# Substitutions in a nanobody directed at a DUF4304 protein

The target is a DUF4304 domain-containing protein from Actinomycetes, or possibly one domain of it.

Target sequence: MTRRAPWRAPAWFARPAPRILFLRRLADCGIQIREVRVPFRRYRGGFAFAIRLDVADLPVQTITIVFSLACPESPHVYTDGPSDSPHRYSDGALCMWYPADPGERRWNRSDGAPALLGHIVAHLLREEWWRRTGEWPGCEVIHA

Starting nanobody, numbered sequentially like the target: EVQLVESGGGLVQAGGSLRLSCVASGIVLMFSEMAWYRQPPGNERDWVATIDDDELTYADSVKGRFTVSRDNAKNTLYLQMNSLEPEDTATYYCWDDEDKIWGQGTLVTVSS

Computed backbone of the complex, before any changes:
Amino acid sequence: MTRRAPWRAPAWFARPAPRILFLRRLADCGIQIREVRVPFRRYRGGFAFAIRLDVADLPVQTITIVFSLACPESPHVYTDGPSDSPHRYSDGALCMWYPADPGERRWNRSDGAPALLGHIVAHLLREEWWRRTGEWPGCEVIHA
Amino acid sequence: EVQLVESGGGLVQAGGSLRLSCVASGIVLMFSEMAWYRQPPGNERDWVATIDDDELTYADSVKGRFTVSRDNAKNTLYLQMNSLEPEDTATYYCWDDEDKIWGQGTLVTVSS
Repeated sequence: MTRRAPWRAPAWFARPAPRILFLRRLADCGIQIREVRVPFRRYRGGFAFAIRLDVADLPVQTITIVFSLACPESPHVYTDGPSDSPHRYSDGALCMWYPADPGERRWNRSDGAPALLGHIVAHLLREEWWRRTGEWPGCEVIHA
Repeated sequence: EVQLVESGGGLVQAGGSLRLSCVASGIVLMFSEMAWYRQPPGNERDWVATIDDDELTYADSVKGRFTVSRDNAKNTLYLQMNSLEPEDTATYYCWDDEDKIWGQGTLVTVSS
């Protein structure tokens, strides 16, 4: 037996085949993709790519998706589109779910790449509605 | 396509301050090495400052007077210019090193 059981399993994206398959699933949805530089200090050893989002009722924008070694199963998602939003982290990442939410409300890697795209589009549509109306669709209403 | 749009240039008296902005589209700028350059009238473009991740570097001629910062939520790069001198008169450009893209430039004129 090994002297110790390592708890540090390699991230799913450490090998090329899972990365390629993940991106291929997005390309099958008609999405233009390019790999982008992973900033050395912030997302060391991570996996990042950009997609061009051109869907009805949204401004055309570039979405950058980052998987980090610290959170290999839960990506950070950024946009160059409109920044005014009640549901963004301080660094601009989309706040699409809370970490404490049940797994079915969050994206999990087993849900696949098209499901992640769905979460991203839904969040951006909610933001656009909020910019037009001042109201957040769904369960956002806060009683504080 | 990647675009960079600079703004904030203008006429300022020596000793004054200006803040330049560079708004990016087509990329999320925090994932690129970004820089400021300037081109004095009739001269070549000179490097001013670079930001890569959170590492900042400056040309000796501007050290202590200019500060680069980034607002990731607004996808915007800034150049704060203090203690301006007539020699700082130039068109200032934002540069995306990853995509090799220049902005259109914003003119800064420092009068004595």

The structures and binding changes described here are predictions of a computational model, not experimental observations.

## D97K

The first mutant replaces Asp97, a residue in the binder's CDR3 that makes no steady contact with the target. D97K is predicted to make the binder tighter than the starting design, and this mutant becomes the incumbent, the design on which further substitutions are made.

Lys97 has no lasting contact either. Elsewhere, binder Phe31 gains packing against target Val36, and binder Glu55 forms a salt bridge with target Arg41. Any benefit is presumably indirect, perhaps from easing repulsion within an acidic CDR3.

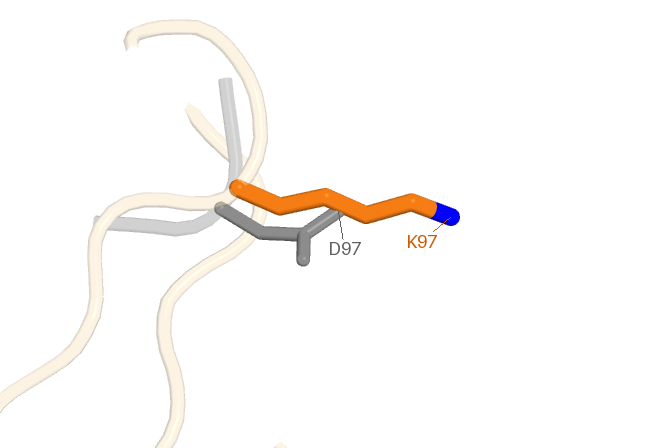
D97K, with the old side chain in gray and the new in orange; target residues, blue in these close-ups, are too distant to appear. Dashes in these pictures mark polar contacts in a single prediction; a bond that most other predictions lack is treated as absent in the text.

## G26Q

Binder Gly26, in CDR1, hydrogen-bonds through its backbone to target Thr62 and Asp80. Swapping in glutamine is expected to leave a much weaker binder than the incumbent.

The model cannot place the mutant reliably on the target. Glycine permits close approach and unusual backbone angles, and these hydrogen bonds may depend on either.

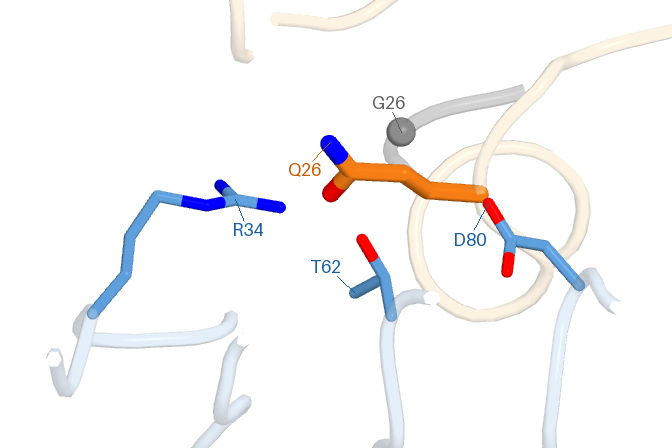
G26Q superposed on the earlier design's pose, with target Arg34, Thr62 and Asp80.

## F31P

Phe31, also in the binder's CDR1, lies against target Val36, Pro39, Tyr43, Thr64, Val66 and Tyr78. If F31P is tested, it is predicted to come out far behind the incumbent.

No dependable binding arrangement emerges. Proline removes the aromatic ring and constrains the backbone, so it probably cannot fill this largely hydrophobic pocket.

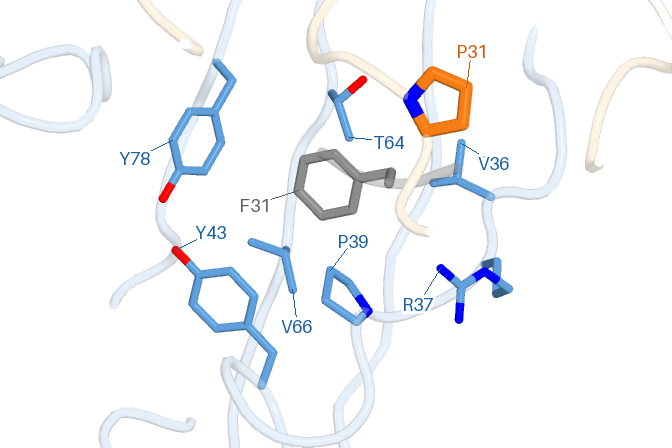
F31P overlaid on the earlier pose, with target Val36, Arg37, Pro39, Tyr43, Thr64, Val66 and Tyr78.

## S32N

The adjacent binder residue, Ser32, only grazes target Arg37. With S32N, modelled binding improves, and the mutant becomes the incumbent, retaining D97K.

Asn32 touches Arg37 just as lightly, while Ala73 in the binder's framework gains a backbone hydrogen bond to target Ser83. A small adjustment of the loop or docking angle is possible, but the local contacts do not explain the gain.

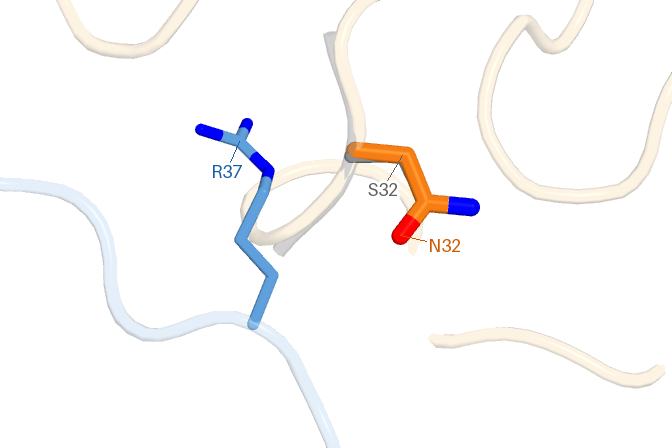
S32N beside target Arg37.

## F31W

In the incumbent, binder Phe31 packs against target Val36, Tyr43, Thr64, Val66 and Tyr78, and forms a backbone hydrogen bond with Arg37. By the model's reckoning, the F31W mutant is a far weaker binder.

Its position on the target is uncertain. Tryptophan preserves aromatic character, which suggests that the pocket also selects for size and shape.

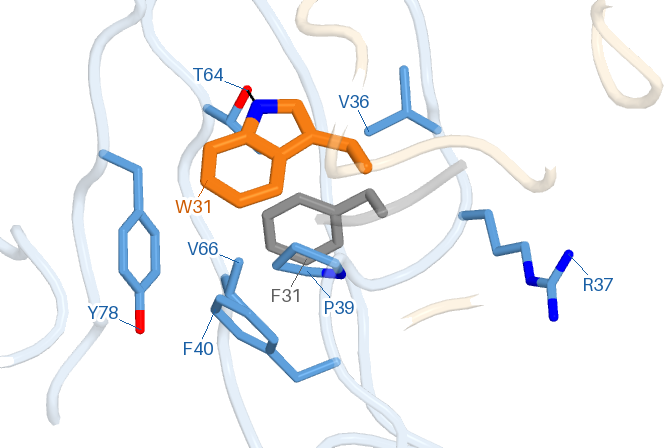
F31W with target Val36, Arg37, Pro39, Phe40, Thr64, Val66 and Tyr78.

## G26R

This substitution returns to binder Gly26 and its backbone hydrogen bonds with target Thr62 and Asp80. G26R is predicted to make the binder much looser than the incumbent.

No reliable complex results. Although arginine could in principle pair with Asp80, the cost of adding a side chain here appears to outweigh any attraction.

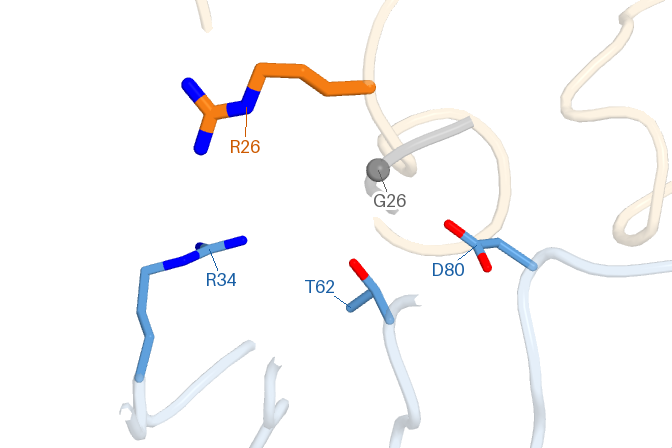
G26R superposed on the earlier pose, with target Arg34, Thr62 and Asp80.

## E33A

Glu33, in the binder's CDR1, makes only marginal contact with target Arg37. Swapping in alanine is expected to leave an about equally good binder, and the substitution is not carried forward.

Ala33 remains at the fringe of Arg37, and binder Glu98 loses its packing against that arginine. The Glu33 carboxylate seems to contribute little, despite the positive charge nearby.

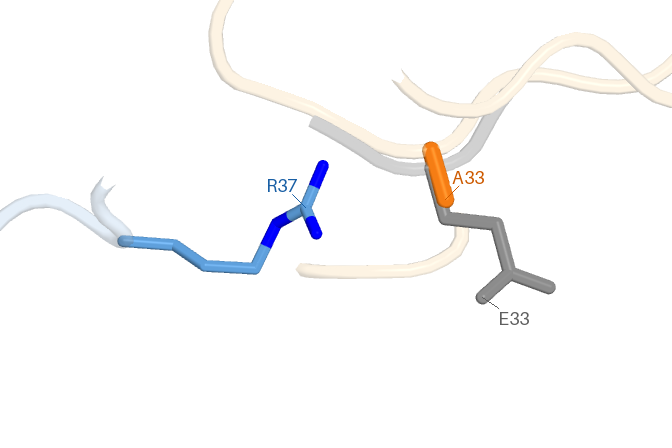
E33A beside target Arg37.

## D53G

Binder Asp53, in CDR2, rests against target Pro39 and hydrogen-bonds to the backbone of Arg41. The model expects D53G to come out ahead of the incumbent, so it joins D97K and S32N.

Gly53 merely brushes target Pro39 and Phe40. Arg70 in the binder's framework now packs against Phe40, while binder Glu98 loses packing on target Arg37 but keeps a salt bridge to it. Removing the side chain may let this target loop settle closer, more than repaying the lost hydrogen bond.

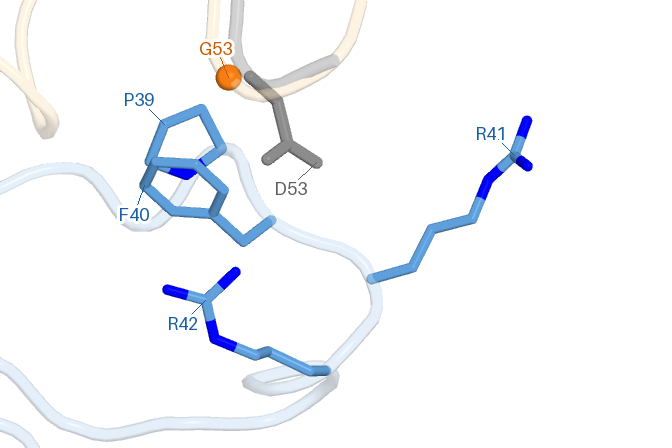
D53G with target Pro39, Phe40, Arg41 and Arg42.

## I27N

Ile27, in the binder's CDR1, lightly touches target Arg34, Thr62 and Asp80. If I27N were made, predicted binding would be severely compromised.

The model finds no convincing placement for the mutant. Such slight contacts do not account for the loss; the hydrophobic side chain may instead support the shape of CDR1.

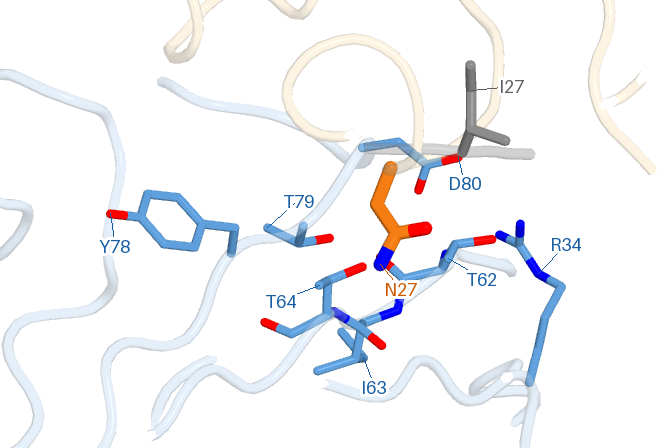
I27N overlaid on the earlier pose, with target Arg34, Thr62, Ile63, Thr64, Tyr78, Thr79 and Asp80.

## F31N

Binder Phe31 now sits among target Val36, Pro39, Phe40, Tyr43, Thr64, Val66 and Tyr78. By the model's reckoning, the F31N mutant binds far more weakly than the incumbent.

Its docking is unresolved. A small polar amide is probably a poor substitute for a phenyl ring in these surroundings. Together with proline and tryptophan, it points to a pocket closely matched to phenylalanine.

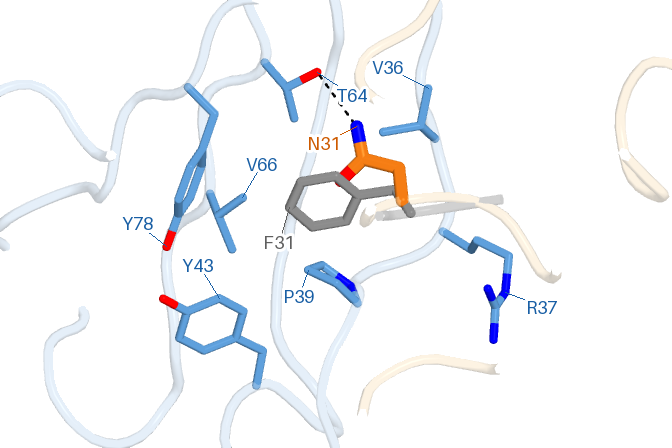
F31N with target Val36, Arg37, Pro39, Tyr43, Thr64, Val66 and Tyr78.

## G26Y

Here tyrosine replaces binder Gly26, whose backbone bonds to target Thr62 and Asp80. G26Y is predicted to loosen binding greatly relative to the incumbent.

No trustworthy pose is obtained. Amide, basic and aromatic side chains all fare alike, suggesting that the constraint is space or backbone geometry.

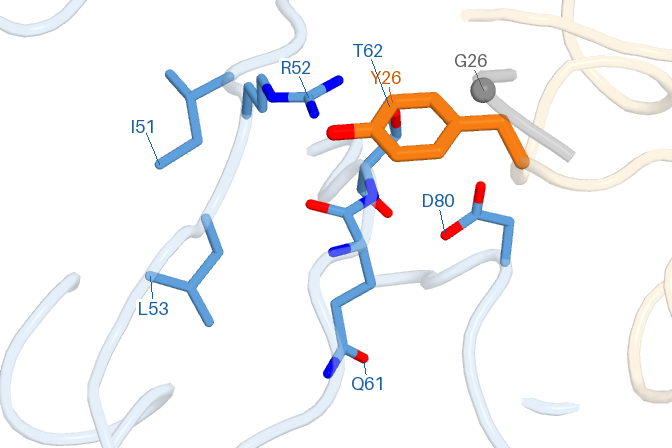
G26Y superposed on the earlier pose, with target Ile51, Arg52, Leu53, Gln61, Thr62 and Asp80.

## E98F

Glu98, in the binder's CDR3, forms a salt bridge with target Arg37. Swapping in phenylalanine is expected to leave a much weaker binder than the incumbent.

Phe98 has only glancing contact with target Arg34, and the salt bridge is gone. An aromatic ring can stack against arginine, but here it apparently cannot replace the charge pairing.

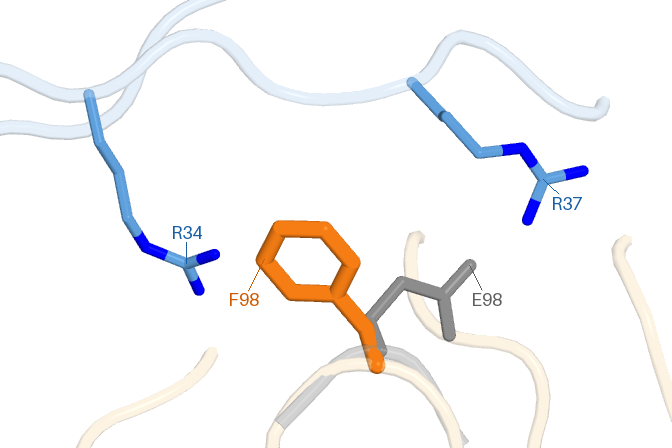
E98F with target Arg34 and Arg37.

## M30Q

Binder Met30, in CDR1, packs against target Phe40 and Tyr78. If M30Q is tested, the prediction is that it comes out behind the incumbent.

Gln30 keeps the Phe40 contact but loses Tyr78, and a new salt bridge between binder Asp54 and target Arg42 does not make up the difference. Glutamine is similar in length to methionine, so its polarity is the likely drawback against these aromatic rings.

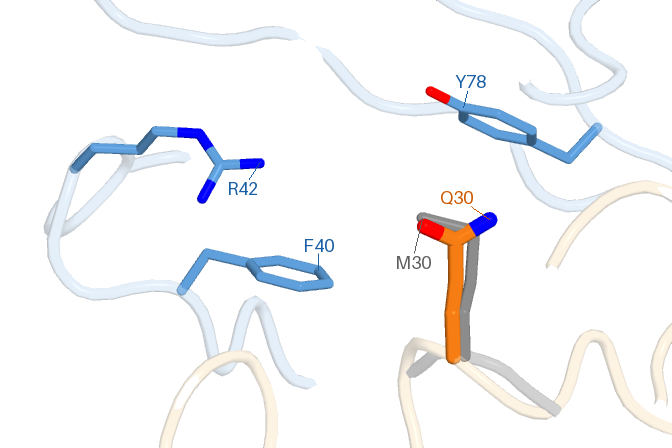
M30Q with target Phe40, Arg42 and Tyr78.

## I27D

This mutant places aspartate at binder Ile27, which skirts target Arg34, Thr62 and Asp80. With I27D, computed binding is heavily compromised relative to the incumbent.

The complex cannot be modelled with confidence. Repulsion from Asp80 could contribute, but neutral asparagine is also poorly tolerated, making loss of the hydrophobic side chain the simpler inference.

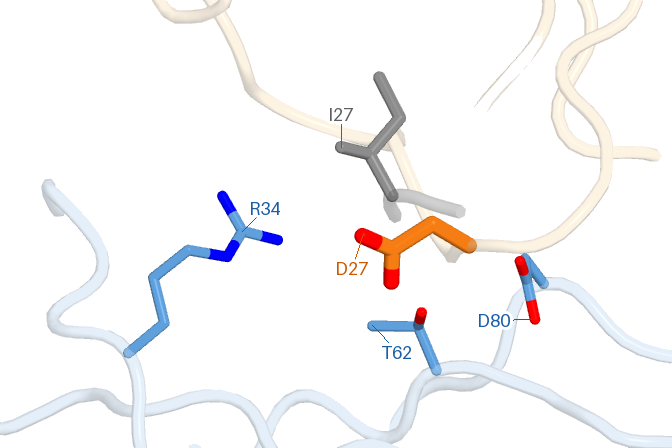
I27D overlaid on the earlier pose, with target Arg34, Thr62 and Asp80.

## V28S

Val28, in the binder's CDR1, nestles against target Thr64, Tyr78 and Thr79. By the model's reckoning, the V28S mutant is a far weaker binder than the incumbent.

Ser28 makes only faint contact with those residues and with target Asp80. Smaller and more polar, serine probably leaves uncovered the surface that valine's methyl groups bury.

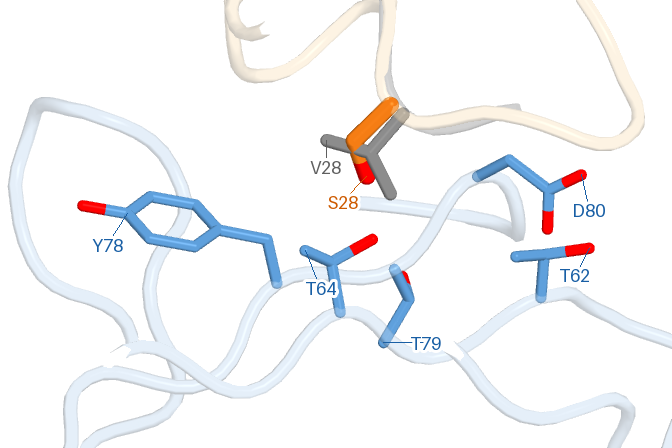
V28S with target Thr62, Thr64, Tyr78, Thr79 and Asp80.

## D52G

Binder Asp52, in CDR2, forms a salt bridge with target Arg37. D52G is predicted to make the binder far looser than the incumbent.

Gly52 just reaches target Pro39 and offers Arg37 no charge. As with E98F, the lost salt bridge is the likely cause, although a glycine next to Gly53 may also leave the loop too flexible.

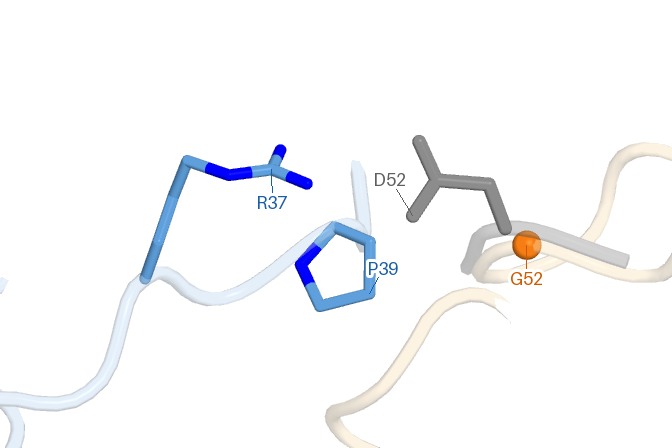
D52G with target Arg37 and Pro39.

## G53M

Binder Gly53 lies in light contact with target Pro39 and Phe40. Swapping in methionine is expected to leave a much weaker binder than the incumbent.

The mutant has no well-defined pose. Glycine is favored over both aspartate and methionine, which suggests that room for the target loop matters more here than additional side-chain contact.

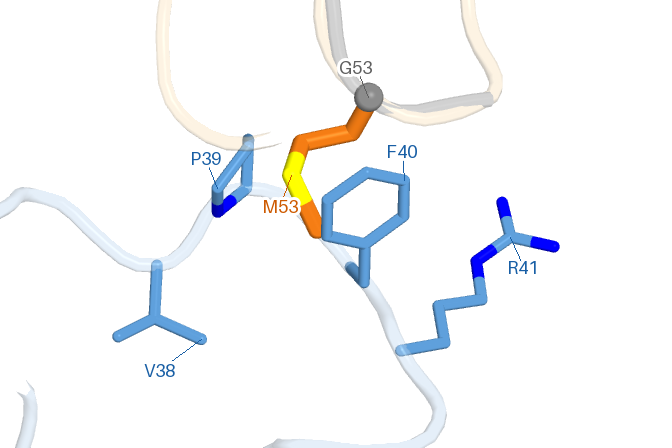
G53M superposed on the earlier pose, with target Val38, Pro39, Phe40 and Arg41.

## The resulting design

The best design overall carries S32N, D53G and D97K. It is predicted to bind far better than the starting nanobody, and its interface is modelled with confidence.

Final sequence: EVQLVESGGGLVQAGGSLRLSCVASGIVLMFNEMAWYRQPPGNERDWVATIDGDELTYADSVKGRFTVSRDNAKNTLYLQMNSLEPEDTATYYCWDKEDKIWGQGTLVTVSS

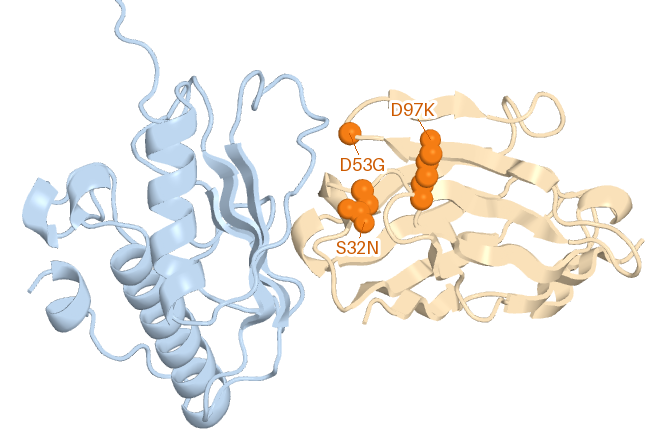
The final complex, with the target in pale blue, the binder in pale orange and the side chains that differ from the start as orange spheres.

## What the target asks of a binder

The predictions favor a binder whose CDR1 fits closely against the target's strands and neighboring loop. Phenylalanine at binder position 31 occupies the pocket lined by target Val36, Pro39, Phe40, Tyr43, Thr64, Val66 and Tyr78. Hydrophobic side chains are also preferred at binder positions 28 and 30, with valine covering target Thr64, Tyr78 and Thr79, and methionine meeting Phe40 and Tyr78. Isoleucine is favored at binder position 27 despite little direct contact, and glycine at 26, where the backbone bonds to target Thr62 and Asp80.

Beyond CDR1, the model favors acidic side chains at binder positions 52 and 98, both paired with target Arg37, and glycine at 53 beside target Pro39 and Phe40. Binder Asp99, Arg70 and Asn75 contact target Arg34, Phe40 and Asp80 respectively, but their importance is untested. Asn32 and Lys97 in the binder appear to help indirectly, while Glu33 seems dispensable.

The changes to avoid, on these predictions, are bulk at binder positions 26 and 53, polar replacements at 27, 28 and 30, departures from phenylalanine at 31, and removal of either carboxylate that pairs with target Arg37.